# Side-chain swaps in a minibinder against a Streptomyces BON domain-containing protein

The starting design was a helical minibinder of 94 residues, set against a BON domain-containing protein from an unclassified Streptomyces.

Target sequence, possibly a single domain of the protein: MTLYVTVATSVRSAMRNAPAHAARIASLLPGEWTARVASSEGDITLAVRGETVRPEEAREVVTAALEDPALEGWSVRDVRRLTD

Starting design: PTFEELKREFEEIDERLGKDPIMKALLNVVRAFLMILEDPSHSVEAVREAYKFVIKFAKEFGKKNKQFKKEAKKLLKIVRESFKVYLKARGVIN

All structures and binding outcomes here were computed, and none was tested by experiment.

The binder's second helix lay along a target strand, where binder K24, N28 and R31 hydrogen-bonded to the backbone and M35 rested against target R36. The third helix covered a target helix, with binder A46, A50, F53 and F57 spread from target P19 to S27. Between these binder helices, loop residue H42 met target P19 and S39. Each round was built on and compared with the best design so far, called the reference. Swaps always refer to the binder.

Round 1. F57Y was a probable wash for predicted binding. Both rings lay against target S27, and the added hydroxyl found no hydrogen-bonding partner on the target. The starting design remained the reference.

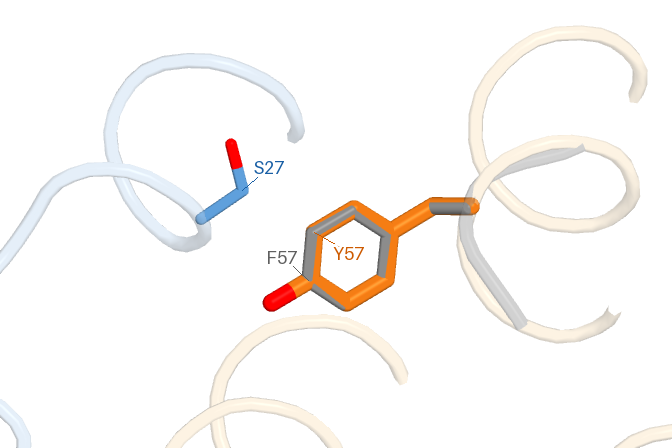
F57Y beside target S27, with the old side chain in gray, the new one in orange and target residues in blue. Dashes in these pictures mark polar contacts in a single prediction; the text follows the consensus of the predictions, so the two can differ.

Round 2. Next to the reference, the variant carrying N28T, D39H and F57Q was predicted to bind far worse. It could not be placed reliably on the target. Binder N28 had hydrogen-bonded to the backbone of target W33 and A35, which a shorter, branched threonine might not reach. However, F57Q also removed a ring from target S27, and D39H altered the edge of the site, so no single swap could be blamed. All were discarded.

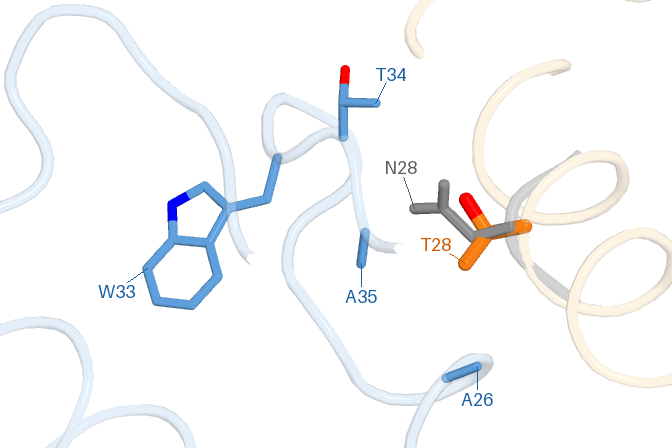
N28T with target A26, W33, T34 and A35.

Round 3. M35D strengthened predicted binding. Methionine had simply leaned on target R36, whereas aspartate formed a salt bridge with it and a hydrogen bond to the backbone of target V37. A short, negative side chain appeared well suited to a positive charge beside an exposed strand edge. This variant became the reference.

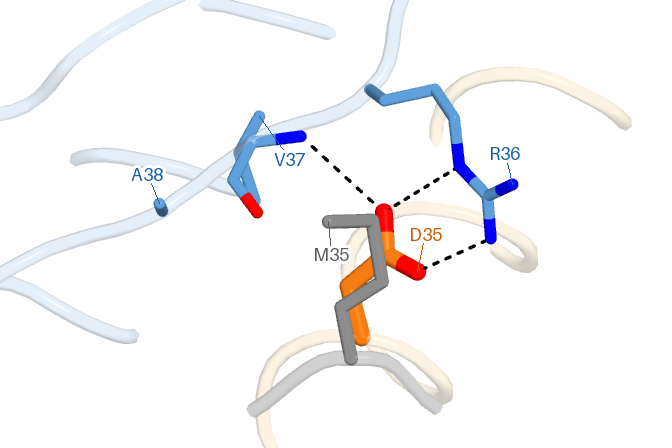
M35D with target R36, V37 and A38.

Round 4. With A50Y, predicted binding deteriorated sharply. Alanine had fitted against target P19 and A20, and the tyrosine variant had no dependable bound arrangement. The two helices probably approached too closely here to admit a large ring, and alanine was retained.

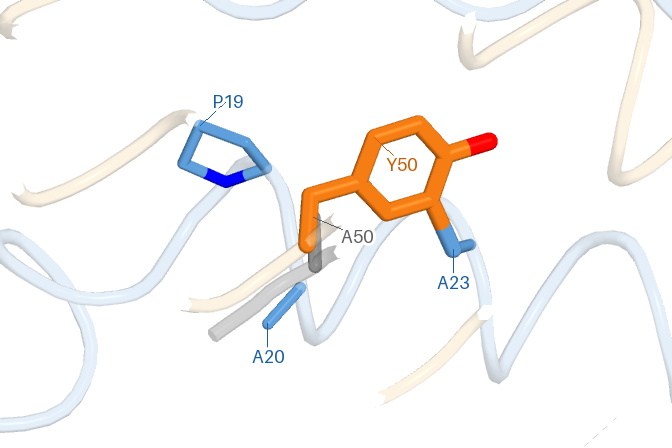
A50Y with target P19, A20 and A23.

Round 5. E49L brought a large impairment in the prediction. Glutamate and leucine both only grazed target N17 and A20, so the contacts did not explain the loss. An acidic side chain may have suited this rim position, near target R16, better than a hydrophobic one. The swap was dropped.

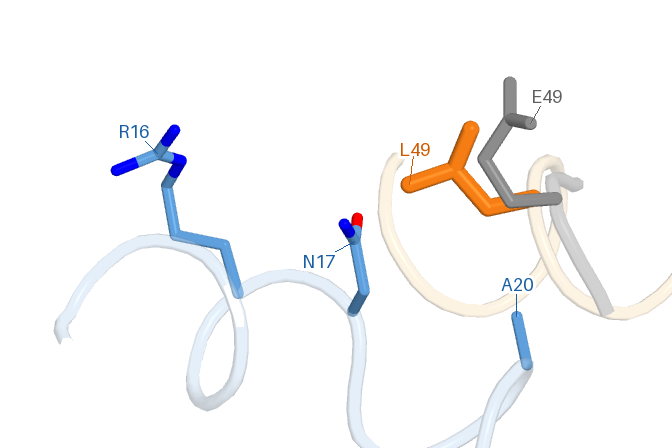
E49L with target R16, N17 and A20.

Round 6. The R31P variant was expected to bind much more weakly than the reference. Proline still touched target R36 but lacked arginine's hydrogen bond to the backbone of target A35. Binder P21 and K24 also lost contacts with target G31 and W33, respectively. Proline has no amide hydrogen to donate within a helix, so distortion of the second helix was a plausible cause. It was not kept.

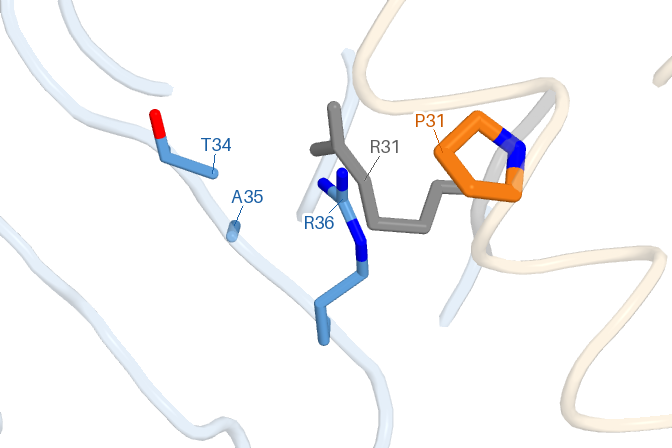
R31P with target T34, A35 and R36.

Round 7. K24H enhanced binding in the model. Lysine had touched target G31 and W33 and hydrogen-bonded to the backbone of E32. Histidine instead lay against target P30 and G31 and bonded to the backbone of L29 and G31. Its ring, which can both donate and accept hydrogen bonds, seemed a good match for this loop's exposed backbone, although neighboring contacts shifted too. The variant became the reference.

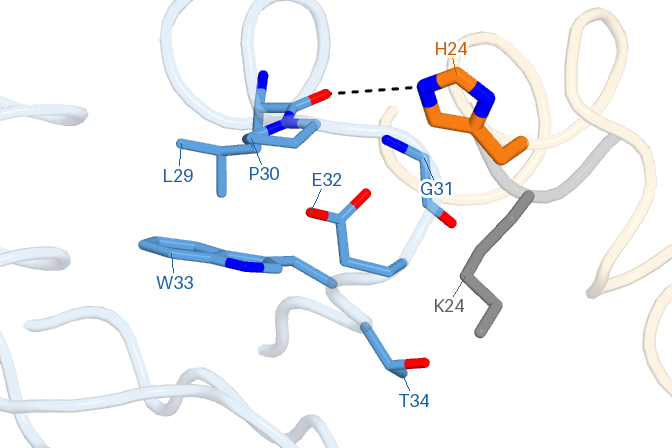
K24H with target L29, P30, G31, E32, W33 and T34.

Round 8. With D35G, E49D and F53P together, computed binding fell steeply. No credible complex emerged. Glycine removed the carboxylate that paired with target R36, while proline replaced a ring lying across target A23 and R24 and may have bent the third helix. E49D shortened a side chain on the rim. Their effects could not be separated in this round, and the reference stood.

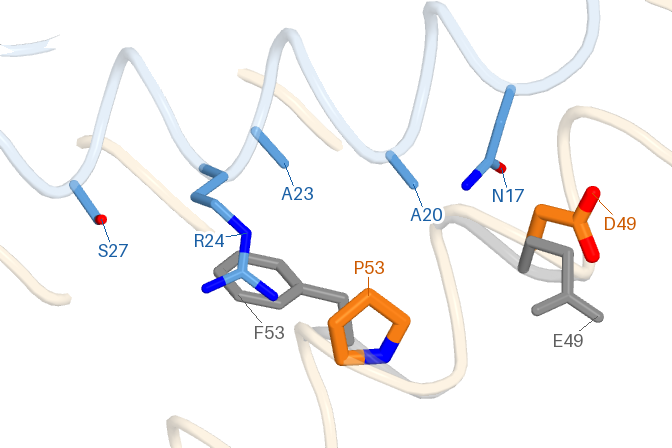
F53P and E49D, laid onto the earlier design's pose, with target N17, A20, A23, R24 and S27.

Round 9. D35G alone also produced a large predicted impairment. Glycine kept no stable contact with the target, giving up both the salt bridge to R36 and the hydrogen bond to V37, and it may have loosened the helix as well. This swap could thus have accounted for much of the preceding loss, though that did not clear its companions. Aspartate stayed.

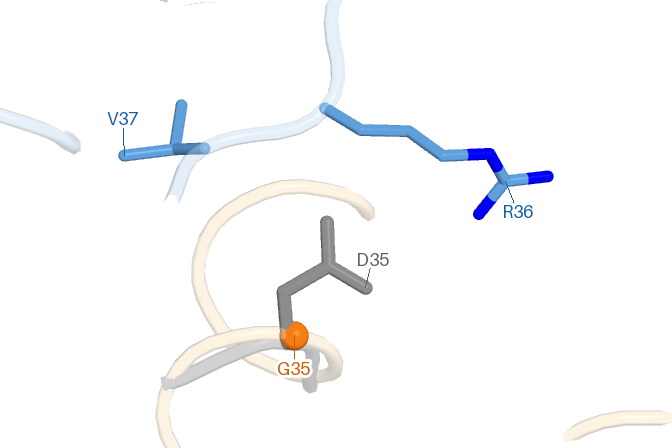
D35G with target R36 and V37.

Round 10. The variant with P1M, A25R and H42F was predicted to bind worse than the reference. Binder position 1 had no lasting target contact in either form, and the new R25 gained a hydrogen bond to the backbone of target S27. Phenylalanine still covered target P19 but could not reproduce histidine's hydrogen bond to S40. Binder H24 and R31 also lost bonds to the target backbone. These losses may have outweighed the gain, but no swap was isolated, and none was carried forward.

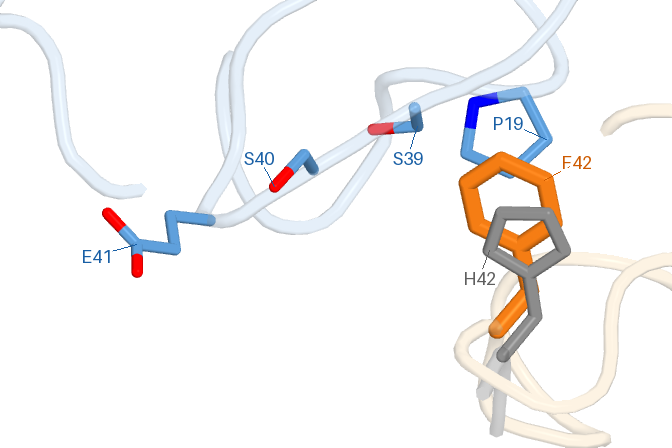
H42F with target P19, S39, S40 and E41.

Round 11. H24R, A25R and R31Q together strengthened predicted binding. Binder R24 gave up histidine's backbone bonds and stretched across target G31, W33 and T34, while R25 only brushed the target from S27 to G31. Binder Q31 lost the bond to target A35 but still touched R36, without setting a second positive charge beside it. Relief of that repulsion and new contact along the strand were both plausible contributors, though the credit belonged to the set. All three entered the new reference.

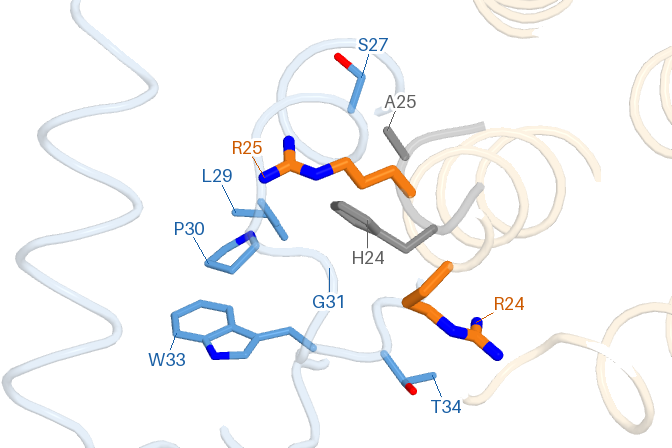
H24R and A25R with target S27, L29, P30, G31, W33 and T34.

Round 12. With Q31D, H42N and E60K, predicted binding deteriorated greatly. Despite its complementary charge, binder D31 hardly reached target R36. Binder N42 kept contact with target P19 but lost S40 and E41, and position 60 made no sustained contact before or after. Binder D35 also lost its hold on target V37. The two shorter side chains may have loosened this end of the interface, but their shares were unresolved, and the set was rejected.

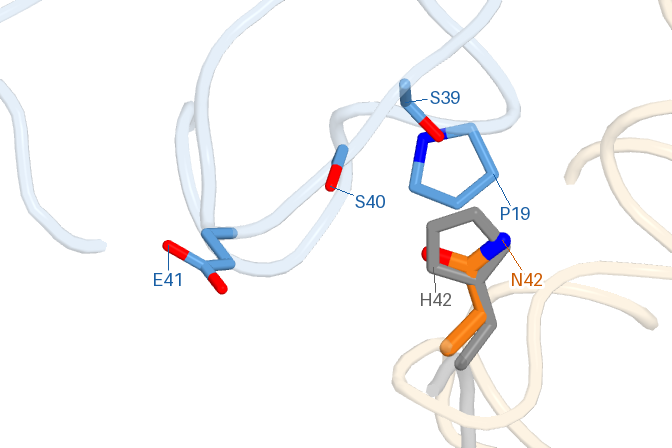
H42N with target P19, S39, S40 and E41.

Round 13. N28Y was a probable wash in the prediction. Asparagine had hydrogen-bonded to the backbone of target W33 and A35. Tyrosine bonded to that of P30 and W33 and lay against A26, L29 and A35. Binder R24 gained backbone bonds to the target, while D35 lost its bond to target V37, so gains and losses may have cancelled. The reference kept asparagine.

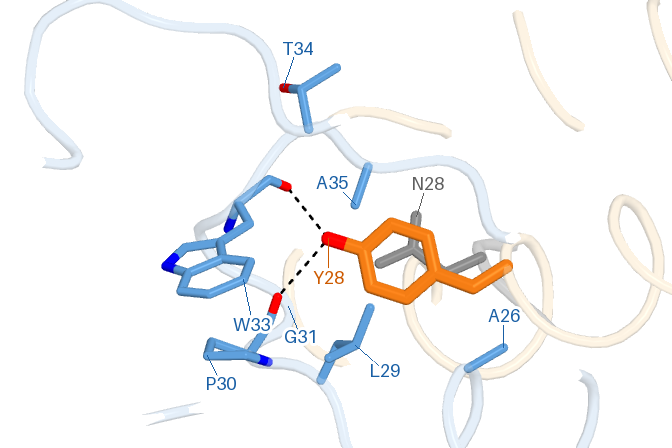
N28Y with target A26, L29, P30, G31, W33, T34 and A35.

Round 14. The E49D variant was expected to bind about as well as the reference. Like glutamate, aspartate only skimmed target N17 and A20. Set beside the loss with leucine, this suggested that charge or polarity mattered more here than length. The reference was unchanged.

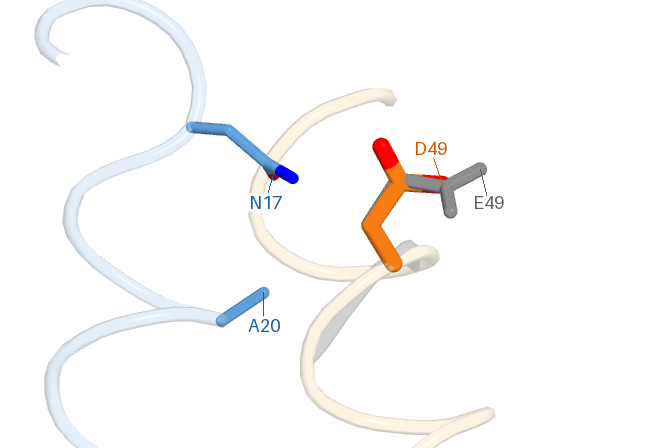
E49D with target N17 and A20.

Round 15. D35N weakened predicted binding. Asparagine kept the hydrogen bond to the backbone of target V37 but could not form the salt bridge, and a new bond from binder Q31 to target R36 did not make up the difference. Because the two side chains are nearly the same shape, the result pointed to the value of the negative charge. Aspartate was retained.

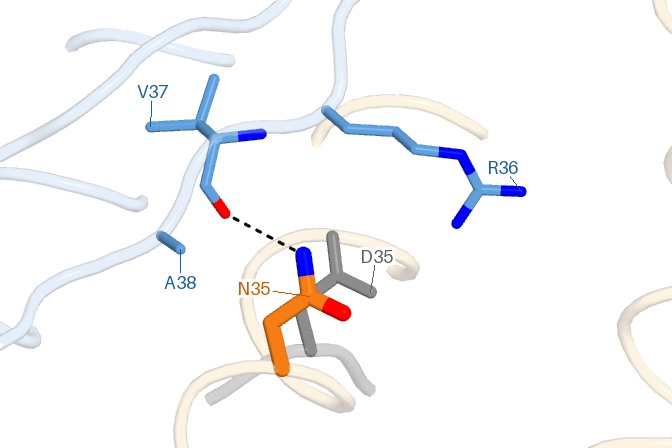
D35N with target R36, V37 and A38.

Round 16. With A32D, modelled binding dropped sharply. Alanine had sat in light contact with target A23, A26 and V37, and the aspartate variant found no convincing position on the target. A carboxylate in this small nonpolar space would probably be crowded and lose its water without gaining a partner. The swap was discarded.

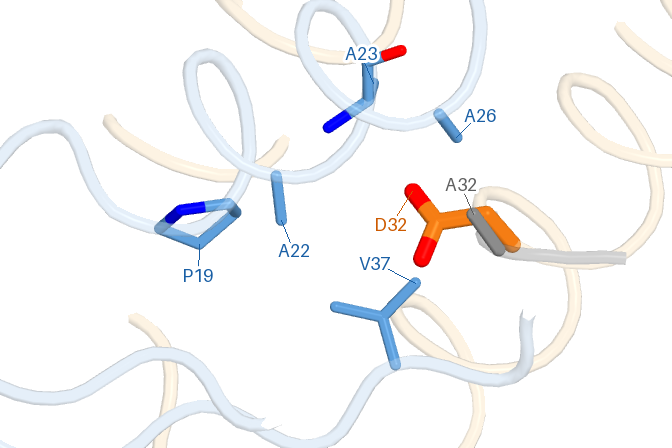
A32D with target P19, A22, A23, A26 and V37.

Round 17. R24V caused a large impairment in predicted binding. Valine touched only target G31, where arginine had also reached W33 and T34, and binder N28 lost its hydrogen bond to target W33. Unlike lysine, histidine and arginine, valine offered neither reach nor a polar group, which may explain the loss. Arginine stayed.

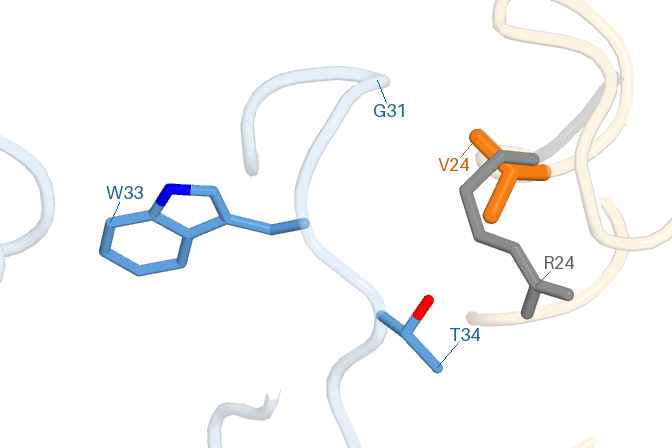
R24V with target G31, W33 and T34.

The best design overall was that of round 11, which differed from the start by K24R, A25R, R31Q and M35D. It was predicted to bind far better than the starting design, and its interface was modelled with confidence.

Final design: PTFEELKREFEEIDERLGKDPIMRRLLNVVQAFLDILEDPSHSVEAVREAYKFVIKFAKEFGKKNKQFKKEAKKLLKIVRESFKVYLKARGVIN

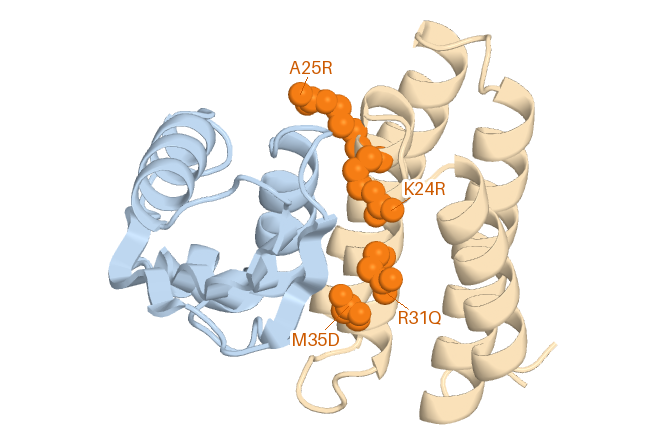
The whole final complex, with the target in pale blue, the binder in pale orange and the side chains that differ from the start as orange spheres.

Along the target strand, the predictions favored aspartate at binder position 35, paired with target R36 and bonded to the backbone of V37. They favored a polar side chain with reach at binder position 24, for the target loop around G31, and one able to bond to the target backbone at 28, where asparagine and tyrosine served about equally. Neutral Q31 and the peripheral R25 belonged to the best binder, but were supported only in combination with its R24.

Against the target helix, the predictions favored small residues at binder positions 32 and 50, and an acid at 49. The best binder also kept F53 across target A23, R24 and S27, a ring at 57 against S27, and H42 between target P19 and S40, although swaps removing these were tested only in groups. The choices to avoid, as predicted, were bulk at binder position 50, an acid at 32, leucine at 49, valine at 24, proline within the contacting helices, and loss of the negative charge at 35.